Side-chain edits in a minibinder against a Gleimia YlxR domain-containing protein

A helical proline, flanked by an aspartate and a lysine, marks the binding site on the target, a YlxR domain-containing protein from Gleimia. A 94-residue minibinder faces this largely helical surface, mainly through its strands and loops. All structures and outcomes described here are computed from models of the interface, and none is measured.

Target sequence: MANPVMRQCVGCHKVTDRTELVRCAYNAETDAIEVGLSHQLPGRGVWVHADPKCLQKGIRSRGFTRTLKLMDLSKTSACTVEAMQKLAADVLQYARCVLQQS

Starting binder sequence: HHQQQEEEEEEEEEEEETAPAMAYRDSDGNYWVEFKSSSAAAILGIDFLNYVEVAPEARAEFDRYAREGKELQVTFRRRNGKWVVIGMRVLPPQ

The two are predicted to dock like this:
């Protein structure tokens, strides 16, 4: 049995089993940060609890864009308020559809 | 303390707003809303994903709909410079 793969939440900075987190990555085809597994959205990922507190902290600290190396491209549409709103909604919805156990 | 009591009397002015939103709880048990549009959030002067206070009588319903993932029309009343959720109803078209 392989050891759990640990990742740090961009919001709360706690290191946890990645199965408790949602992966987000930049999709250059859509110019957006999207929820997606490594084989669906290859490249650098950022991980976050599907928790509004962690999402707000990650967004306000620019943690998603910094971790994904998008801050030097500050004019991309992936970093707008509207994009962050959509990402937060997508993360929370993903958790309801995939991670929700009860 | 005194501000909370005085704000209760001031809120009888019926400073109320409604907006479409999703309800959430964070891992510490705090209450959050996610507005369905940034224009809705702007009307209340807060972020699209933000803490809210929830009036005690509305908490059970808030918690239920947060668990069920219902899109809501949420009613806020302004108290002491903050928006407090005082009611909600499920939006019919989904």
């Amino acid at each position: 049995m392989a050891n759990p793969v640990m990742r740090q939440c961009v919001g709360c900075h706690k290191v946890t089993d990645r199965t408790e987190l949602v992966r987000c990555a930049y999709n250059a085809e859509t110019d957006a940060i999207e929820v997606g597994l490594s084989h669906q959205l290859p490249g650098r990922g950022v991980w976050v609890h599907a928790d509004p507190k962690c999402l707000q902290k990650g967004i306000r600290s620019r943690g998603f864009t910094r971790t994904l190396k998008l801050m030097d491209l500050s004019k991309t549409s992936a970093c707008t308020v509207e994009a962050m709103q959509k990402l937060a909604a997508d993360v929370l919805q993903y958790a309801r559809c995939v991670l929700q156990q009860s | 303390h005194h501000q909370q009591q005085e704000e209760e009397e001031e809120e009888e002015e019926e400073e109320e707003e409604t907006a479409p939103a999703m309800a959430y709880r964070d891992s510490d048990g705090n209450y959050w809303v996610e507005f369905k549009s940034s224009s809705a959030a702007a009307i209340l002067g807060i972020d699209f994903l933000n803490y809210v206070e929830v009036a005690p009588e509305a908490r059970a319903e808030f918690d239920r709909y947060a668990r069920e993932g219902k899109e809501l029309q949420v009613t806020f009343r302004r108290r002491n410079g903050k928006w407090v959720v005082i009611g909600m109803r499920v939006l019919p078209p989904q």

In the starting model, binder Tyr24, Asp26, Trp32 and Leu49 surround that proline, target Pro52. Binder Asp28 and Asp47 form salt bridges with target Lys53 and Arg60, respectively, while binder Glu34 and Phe48 rest on the helical stretch bearing target Gln85, Ala88 and Ala89. Each variant is made from and compared with the current lead, initially the starting design.

(1) Tyr24Glu sharply decreases predicted affinity. On the binder's first strand, the tyrosine lies against target Pro52, Leu92 and Arg96, whereas the glutamate variant cannot be placed reliably. Trading a broad ring for a charge may cost too much nonpolar contact in these surroundings.

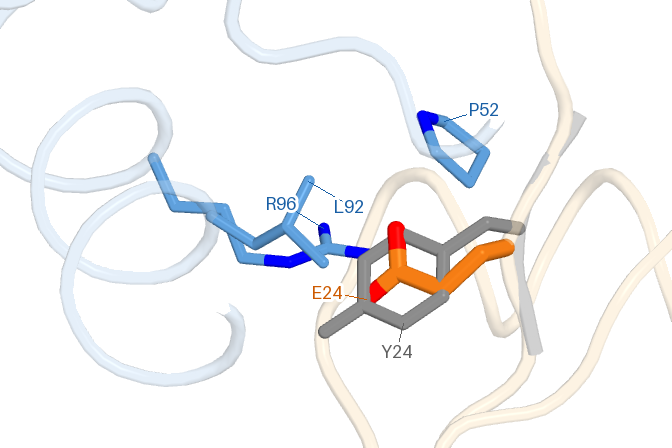
Tyr24Glu is overlaid on the earlier pose, with the old side chain in gray, the new one in orange, and target Pro52, Leu92 and Arg96 in blue. Throughout, dashed lines are the polar contacts of just the one model drawn; the discussion ignores those that don't recur across predictions.

(2) Glu34Asp gives a poorer predicted binder. The second-strand glutamate touches target Ala89, and shortening it leaves the pose uncertain. Aspartate keeps the charge but has one methylene fewer, so it probably offers the alanine less to pack against.

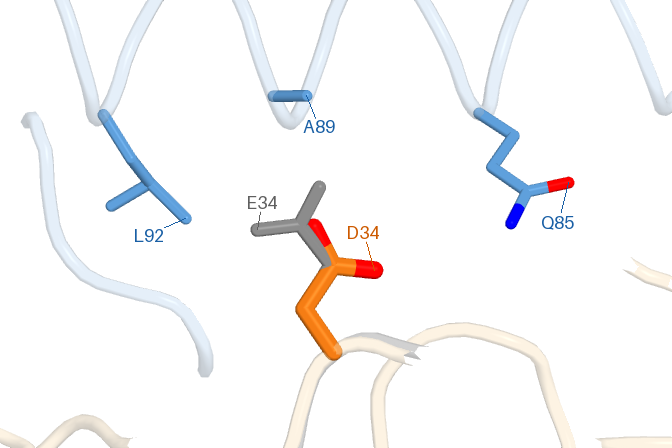
Glu34Asp is shown with target Gln85, Ala89 and Leu92.

(3) Tyr51Phe leaves predicted affinity about the same and is not kept. The third-strand tyrosine only grazes target Lys53 and Gln56, and phenylalanine makes no consistent contact, suggesting that the hydroxyl contributes little.

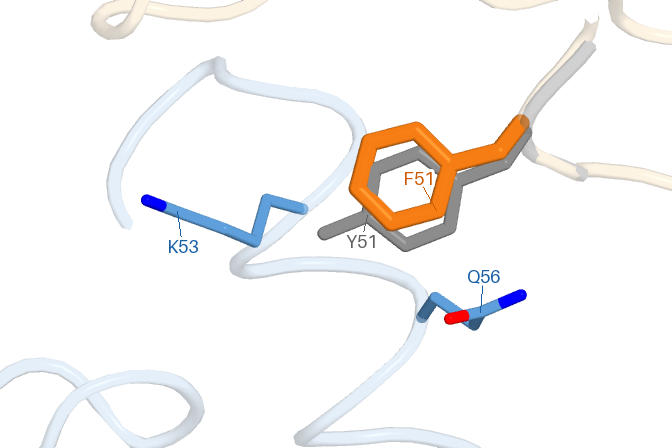
Tyr51Phe is shown with target Lys53 and Gln56.

(4) Asp26Lys is predicted to destabilize the complex greatly. The first-strand aspartate sits against target Pro52 and Lys53, close to the like charge of target Asp51. Reversing the charge might seem helpful, yet no dependable pose results. A long, positive side chain may crowd the site or be repelled by target Lys53.

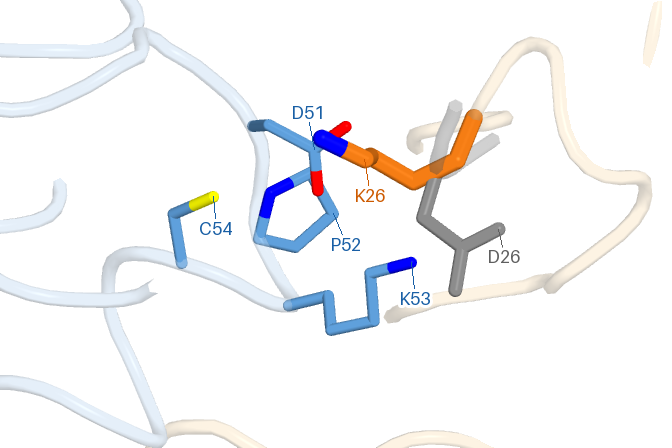
Asp26Lys is overlaid on the earlier pose beside target Asp51, Pro52, Lys53 and Cys54.

(5) With Asp28Ser/Phe35Tyr, predicted affinity decreases. In the current lead, loop residue Asp28 pairs with target Lys53, and the backbone of second-strand Phe35 hydrogen-bonds to target Gln85. The variant's placement is uncertain. Serine cannot form the salt bridge, a plausible cost, but its effect cannot be separated from that of the tyrosine.

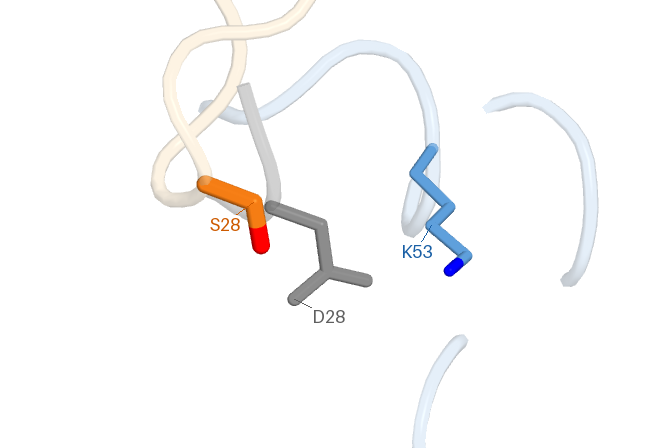
Asp28Ser is shown with target Lys53.

(6) Trp32Tyr makes a much poorer predicted binder. From the second strand, the tryptophan spans target Pro52, Lys53 and Gln56. The variant has no trustworthy pose, perhaps because a single ring cannot cover the same surface as the fused indole.

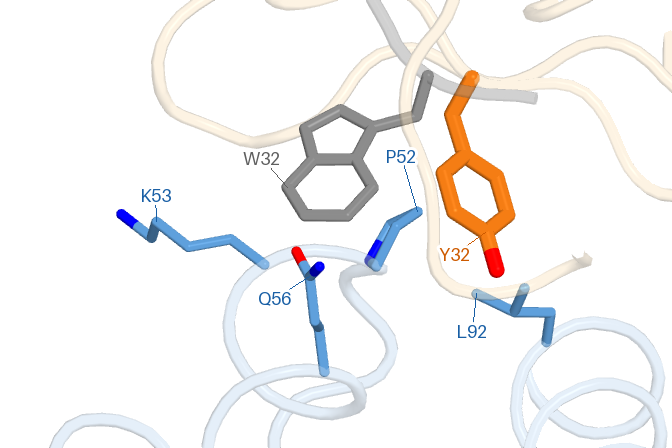
Trp32Tyr is shown with target Pro52, Lys53, Gln56 and Leu92.

(7) Ile46Met increases predicted affinity, and this variant becomes the current lead. Neither side chain at this loop position makes steady contact with the target, and elsewhere binder Asp26 loses its packing against target Lys53. The contacts do not explain the gain.

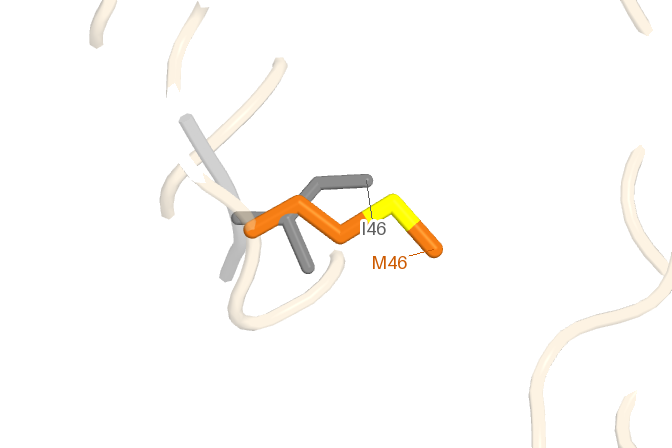
Ile46Met is shown, with no target residue near enough to draw.

(8) Ser38Ala/Phe48Val causes a large decrease in predicted affinity. In the binder's second helix, alanine loses the serine's faint contact with target Gln85. At loop position 48, valine still meets that glutamine, as phenylalanine does. The smaller, branched side chain probably buries less surface, although this pair alone cannot assign the loss.

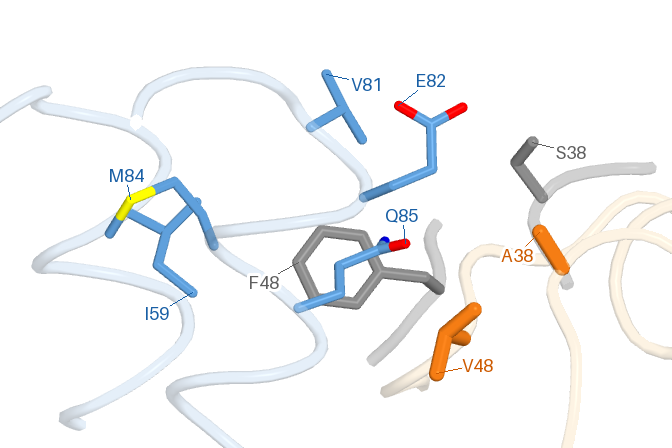
Ser38Ala/Phe48Val is shown with target Ile59, Val81, Glu82, Met84 and Gln85.

(9) Tyr24Glu/Lys36Ser is predicted to destabilize the complex severely. Tyr24 in the current lead leans on target Leu92 and Arg96, while binder loop residue Lys36 has no lasting target contact. The variant cannot be positioned with confidence. Its resemblance to variant 1 suggests that removing the lysine does not make up for losing the ring.

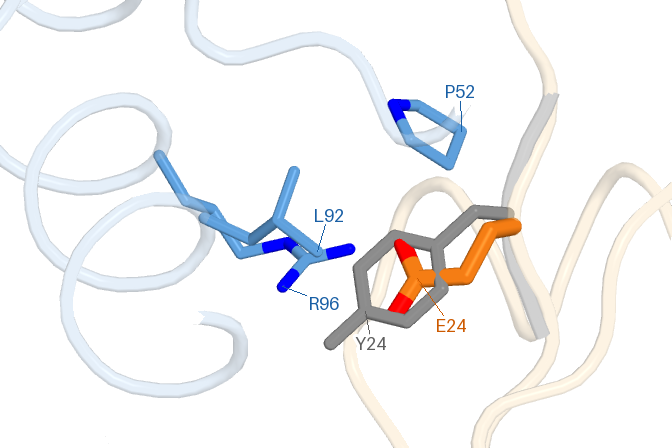
Tyr24Glu is overlaid on the earlier pose beside target Pro52, Leu92 and Arg96.

(10) Asp26Tyr yields a far poorer predicted binder. The aspartate touches target Pro52 beside target Asp51, and replacing it removes the like-charge pairing but leaves no reliable pose. Together with Asp26Lys, this suggests that there is little room for a large side chain.

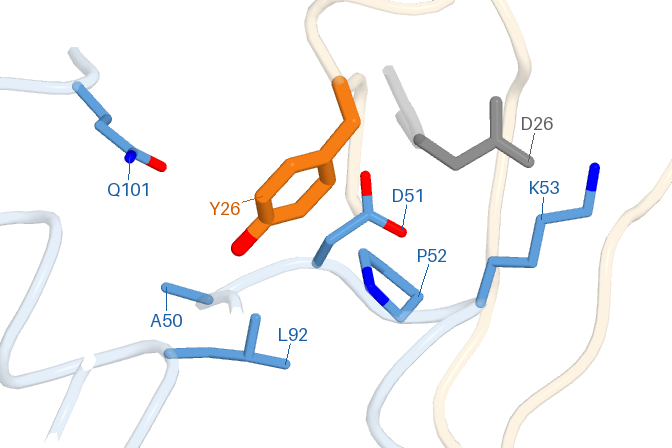
Asp26Tyr is shown with target residues including Asp51, Pro52, Lys53 and Leu92.

(11) Asn30Lys/Ser38Ala has little effect on predicted affinity, and neither edit is retained. Binder position 30, on the second strand, has no steady target contact either way, and both serine and alanine at position 38 just brush target Gln85. Alanine thus appears tolerated, making Phe48Val the likelier cause of the loss in variant 8.

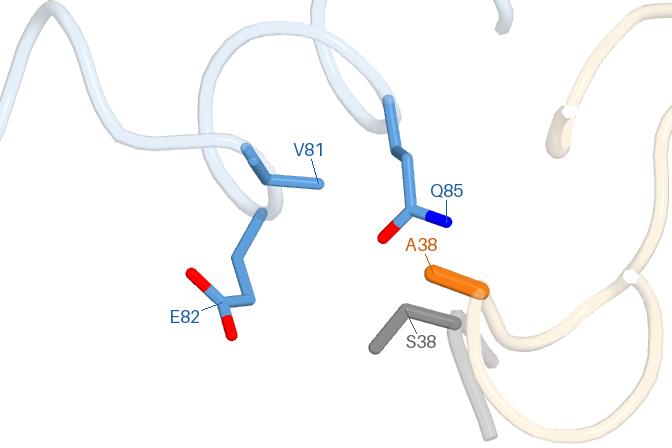
Ser38Ala is shown with target Val81, Glu82 and Gln85.

(12) With Leu49Glu, predicted affinity decreases steeply. The third-strand leucine presses against target Pro52 while its backbone hydrogen-bonds to target Gln56. The variant's pose is unresolved. Glutamate could in principle make the same backbone bond, so the likely problem is a charge taken out of water into a nonpolar contact.

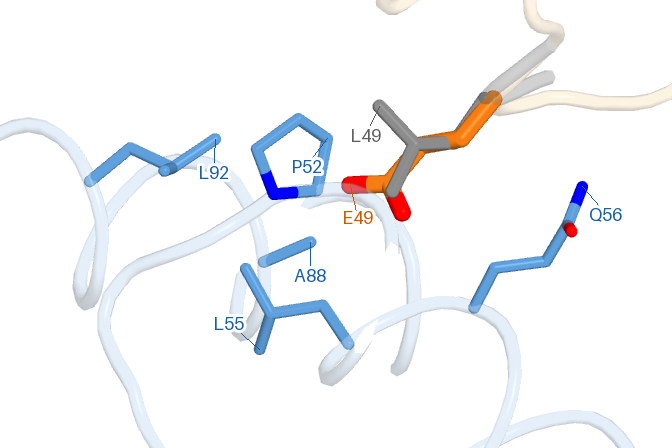
Leu49Glu is overlaid on the earlier pose beside target Pro52, Leu55, Gln56, Ala88 and Leu92.

(13) Glu15Thr gives a comparable predicted binder and is not carried forward. This loop position does not consistently engage the target with either residue. A backbone hydrogen bond appears between binder Arg67 and target Arg96, without evident benefit.

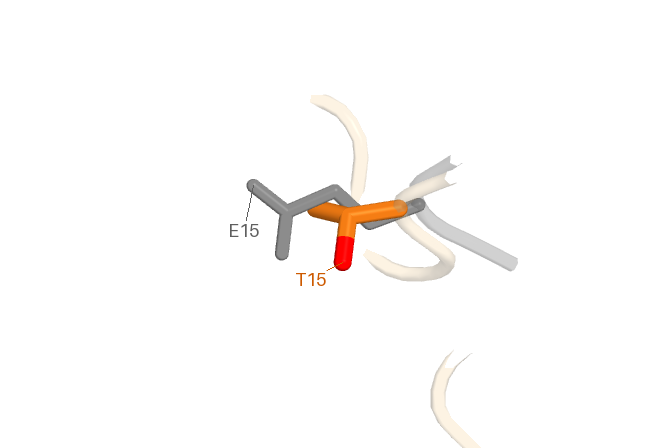
Glu15Thr is shown, with no target residue within drawing range.

(14) Tyr24Phe/Asp47Gln is predicted to destabilize the complex strongly. Phenylalanine keeps the contacts with target Leu92 and Arg96 and also reaches target Pro52, but glutamine at loop position 47 loses the salt bridge to target Arg60. Elsewhere, binder Asp26 regains contact with target Lys53, and binder Ser38 hydrogen-bonds to target Gln85. The broken charge pair is the most plausible cost, though neither edit is tested alone.

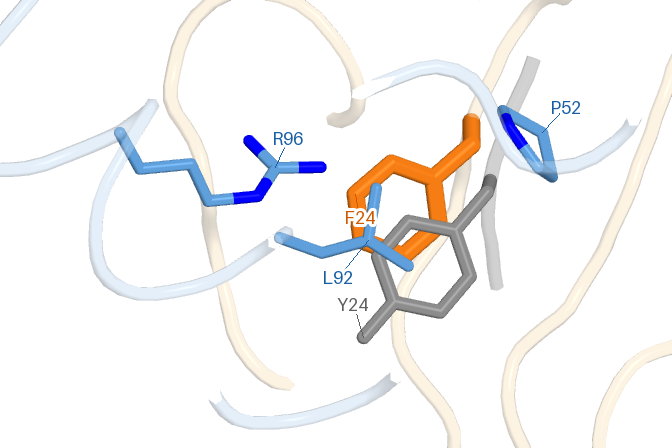
Tyr24Phe is shown with target Pro52, Leu92 and Arg96.

(15) After Glu34Thr/Ala66Ser, predicted affinity is essentially unchanged, and the current lead stays. Threonine exchanges the glutamate's contact with target Ala89 for a glancing one with target Leu92, suggesting that binder position 34 needs no charge. In the binder's third helix, serine preserves the alanine's hydrogen bond to target Arg96, as is reasonable for a bond made through the backbone.

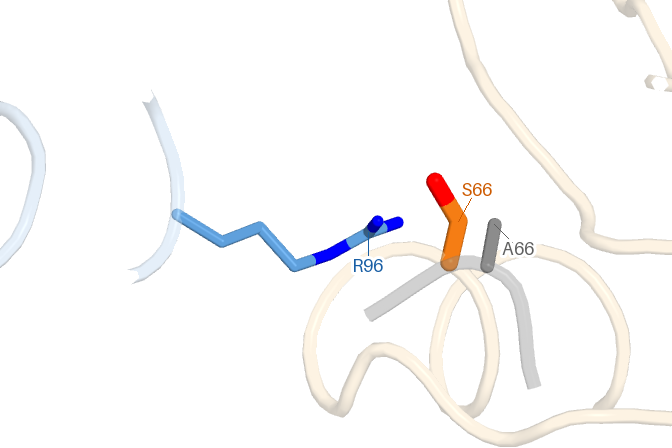
Ala66Ser is shown with target Arg96.

(16) Leu49Asn produces a much poorer predicted binder. The leucine's contacts with target Pro52 and Gln56 give way to an uncertain pose. Asparagine is neutral and of roughly similar size, so this result and Leu49Glu together point to a need for a nonpolar side chain, beyond simply avoiding charge.

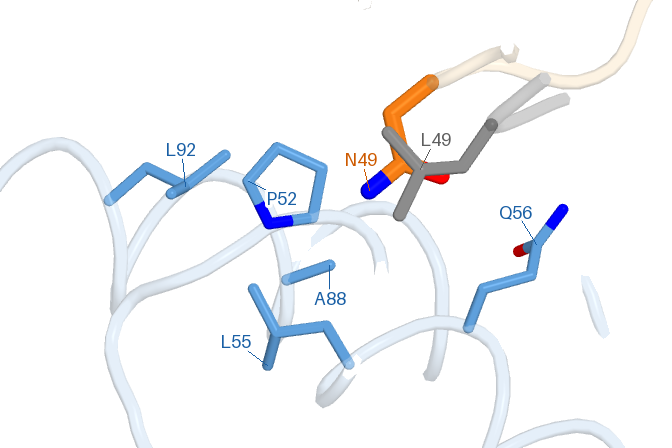
Leu49Asn is shown with target Pro52, Leu55, Gln56, Ala88 and Leu92.

(17) Trp32Tyr, now made in the binder carrying Met46, again greatly decreases predicted affinity. This time the contacts can be read: tyrosine retains target Pro52 and Lys53 but loses target Gln56, while binder Asp26 regains target Lys53. This supports the inference that the indole's wider reach matters.

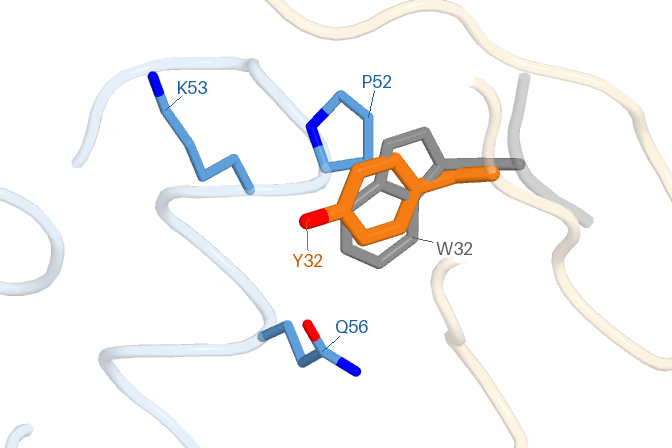
Trp32Tyr is shown with target Pro52, Lys53 and Gln56.

(18) Asp26Asn/Ser38His is predicted to destabilize the complex. Asparagine stays against target Pro52 and removes the like charge near target Asp51. Histidine packs against and hydrogen-bonds to target Gln85, which serine hardly reaches. Both changes look favorable, so the contacts do not account for the result, and either edit could be responsible.

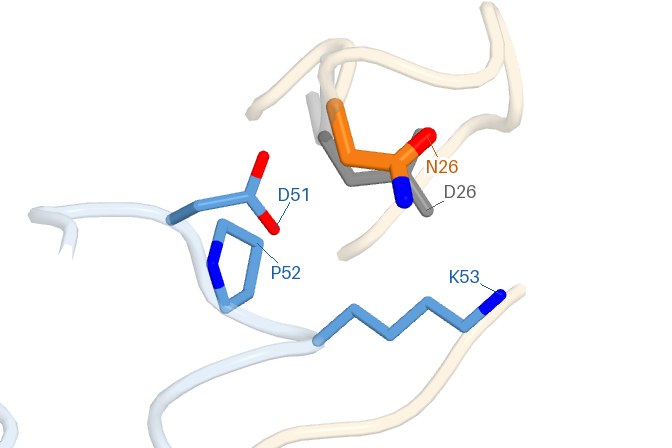
Asp26Asn is shown with target Asp51, Pro52 and Lys53.

(19) Tyr24Glu/Glu34Leu greatly increases predicted affinity, and both edits enter the current lead. Binder Glu24 keeps the tyrosine's contact with target Leu92 and replaces its packing against target Arg96 with a salt bridge. Binder Leu34 covers target Ala88 as well as Ala89. Binder Phe48 and Leu49 also gain contacts with target Val81 and Leu55, respectively. Since Tyr24Glu fares badly in variants 1 and 9, its effect appears to depend on position 34. Leucine may restore nonpolar surface lost with the ring, and it may remove repulsion between glutamates on the first and second strands. Glu34Leu is not tested alone, so the credit belongs to the pair.

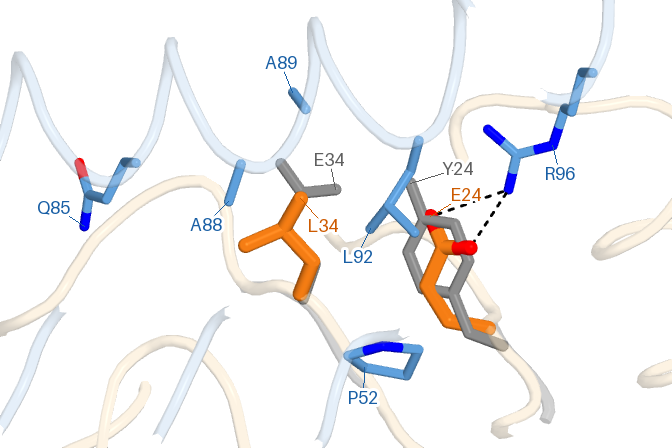
Tyr24Glu/Glu34Leu is shown with target Pro52, Gln85, Ala88, Ala89, Leu92 and Arg96.

The best design overall is variant 19, which carries Tyr24Glu/Glu34Leu/Ile46Met. It is a far better predicted binder than the starting design, and its interface is modelled with confidence.

Final binder sequence: HHQQQEEEEEEEEEEEETAPAMAERDSDGNYWVLFKSSSAAAILGMDFLNYVEVAPEARAEFDRYAREGKELQVTFRRRNGKWVVIGMRVLPPQ

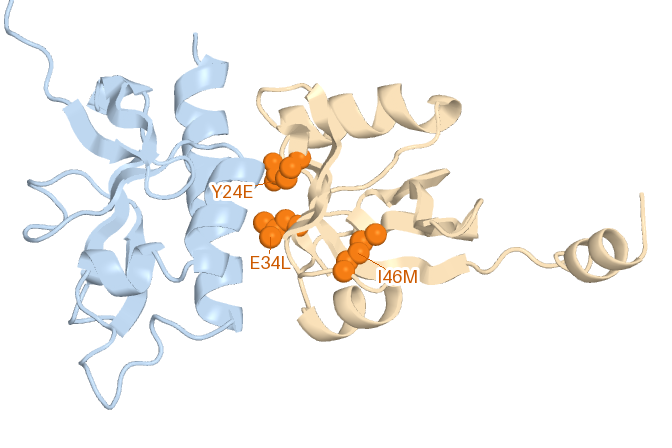
The final complex is shown with the target in pale blue, the binder in pale orange, and the Tyr24Glu/Glu34Leu/Ile46Met side chains as orange spheres.

For this target, the predictions favor a binder with a broad nonpolar center. Tryptophan at binder position 32 covers target Pro52, Lys53 and Gln56. Leucine at 49 meets target Pro52, Leu55 and Gln56, phenylalanine at 48 lies against target Ile59, Val81, Met84 and Gln85, and leucine at 34 covers target Ala88 and Ala89. Methionine is preferred to isoleucine at binder position 46, for no visible reason.

Around that center, the predictions favor acidic side chains facing the target's basic ones: binder Asp28 with target Lys53, binder Asp47 with target Arg60, and binder Glu24 with target Arg96, the last only alongside binder Leu34. Hydrogen bonds from binder Ser27 to target Asp51, and from the backbones of binder Ala23 and Ala66 to target Arg96, complete the interface. Aspartate remains the preferred residue among those tried at binder position 26, despite the nearby like charge.

In the binder, the models argue against large residues at 26, a smaller ring at 32, polar residues at 49, aspartate at 34, and glutamates at both 24 and 34. On the less direct evidence of paired edits, they also disfavor shrinking Phe48 or neutralizing Asp28 or Asp47.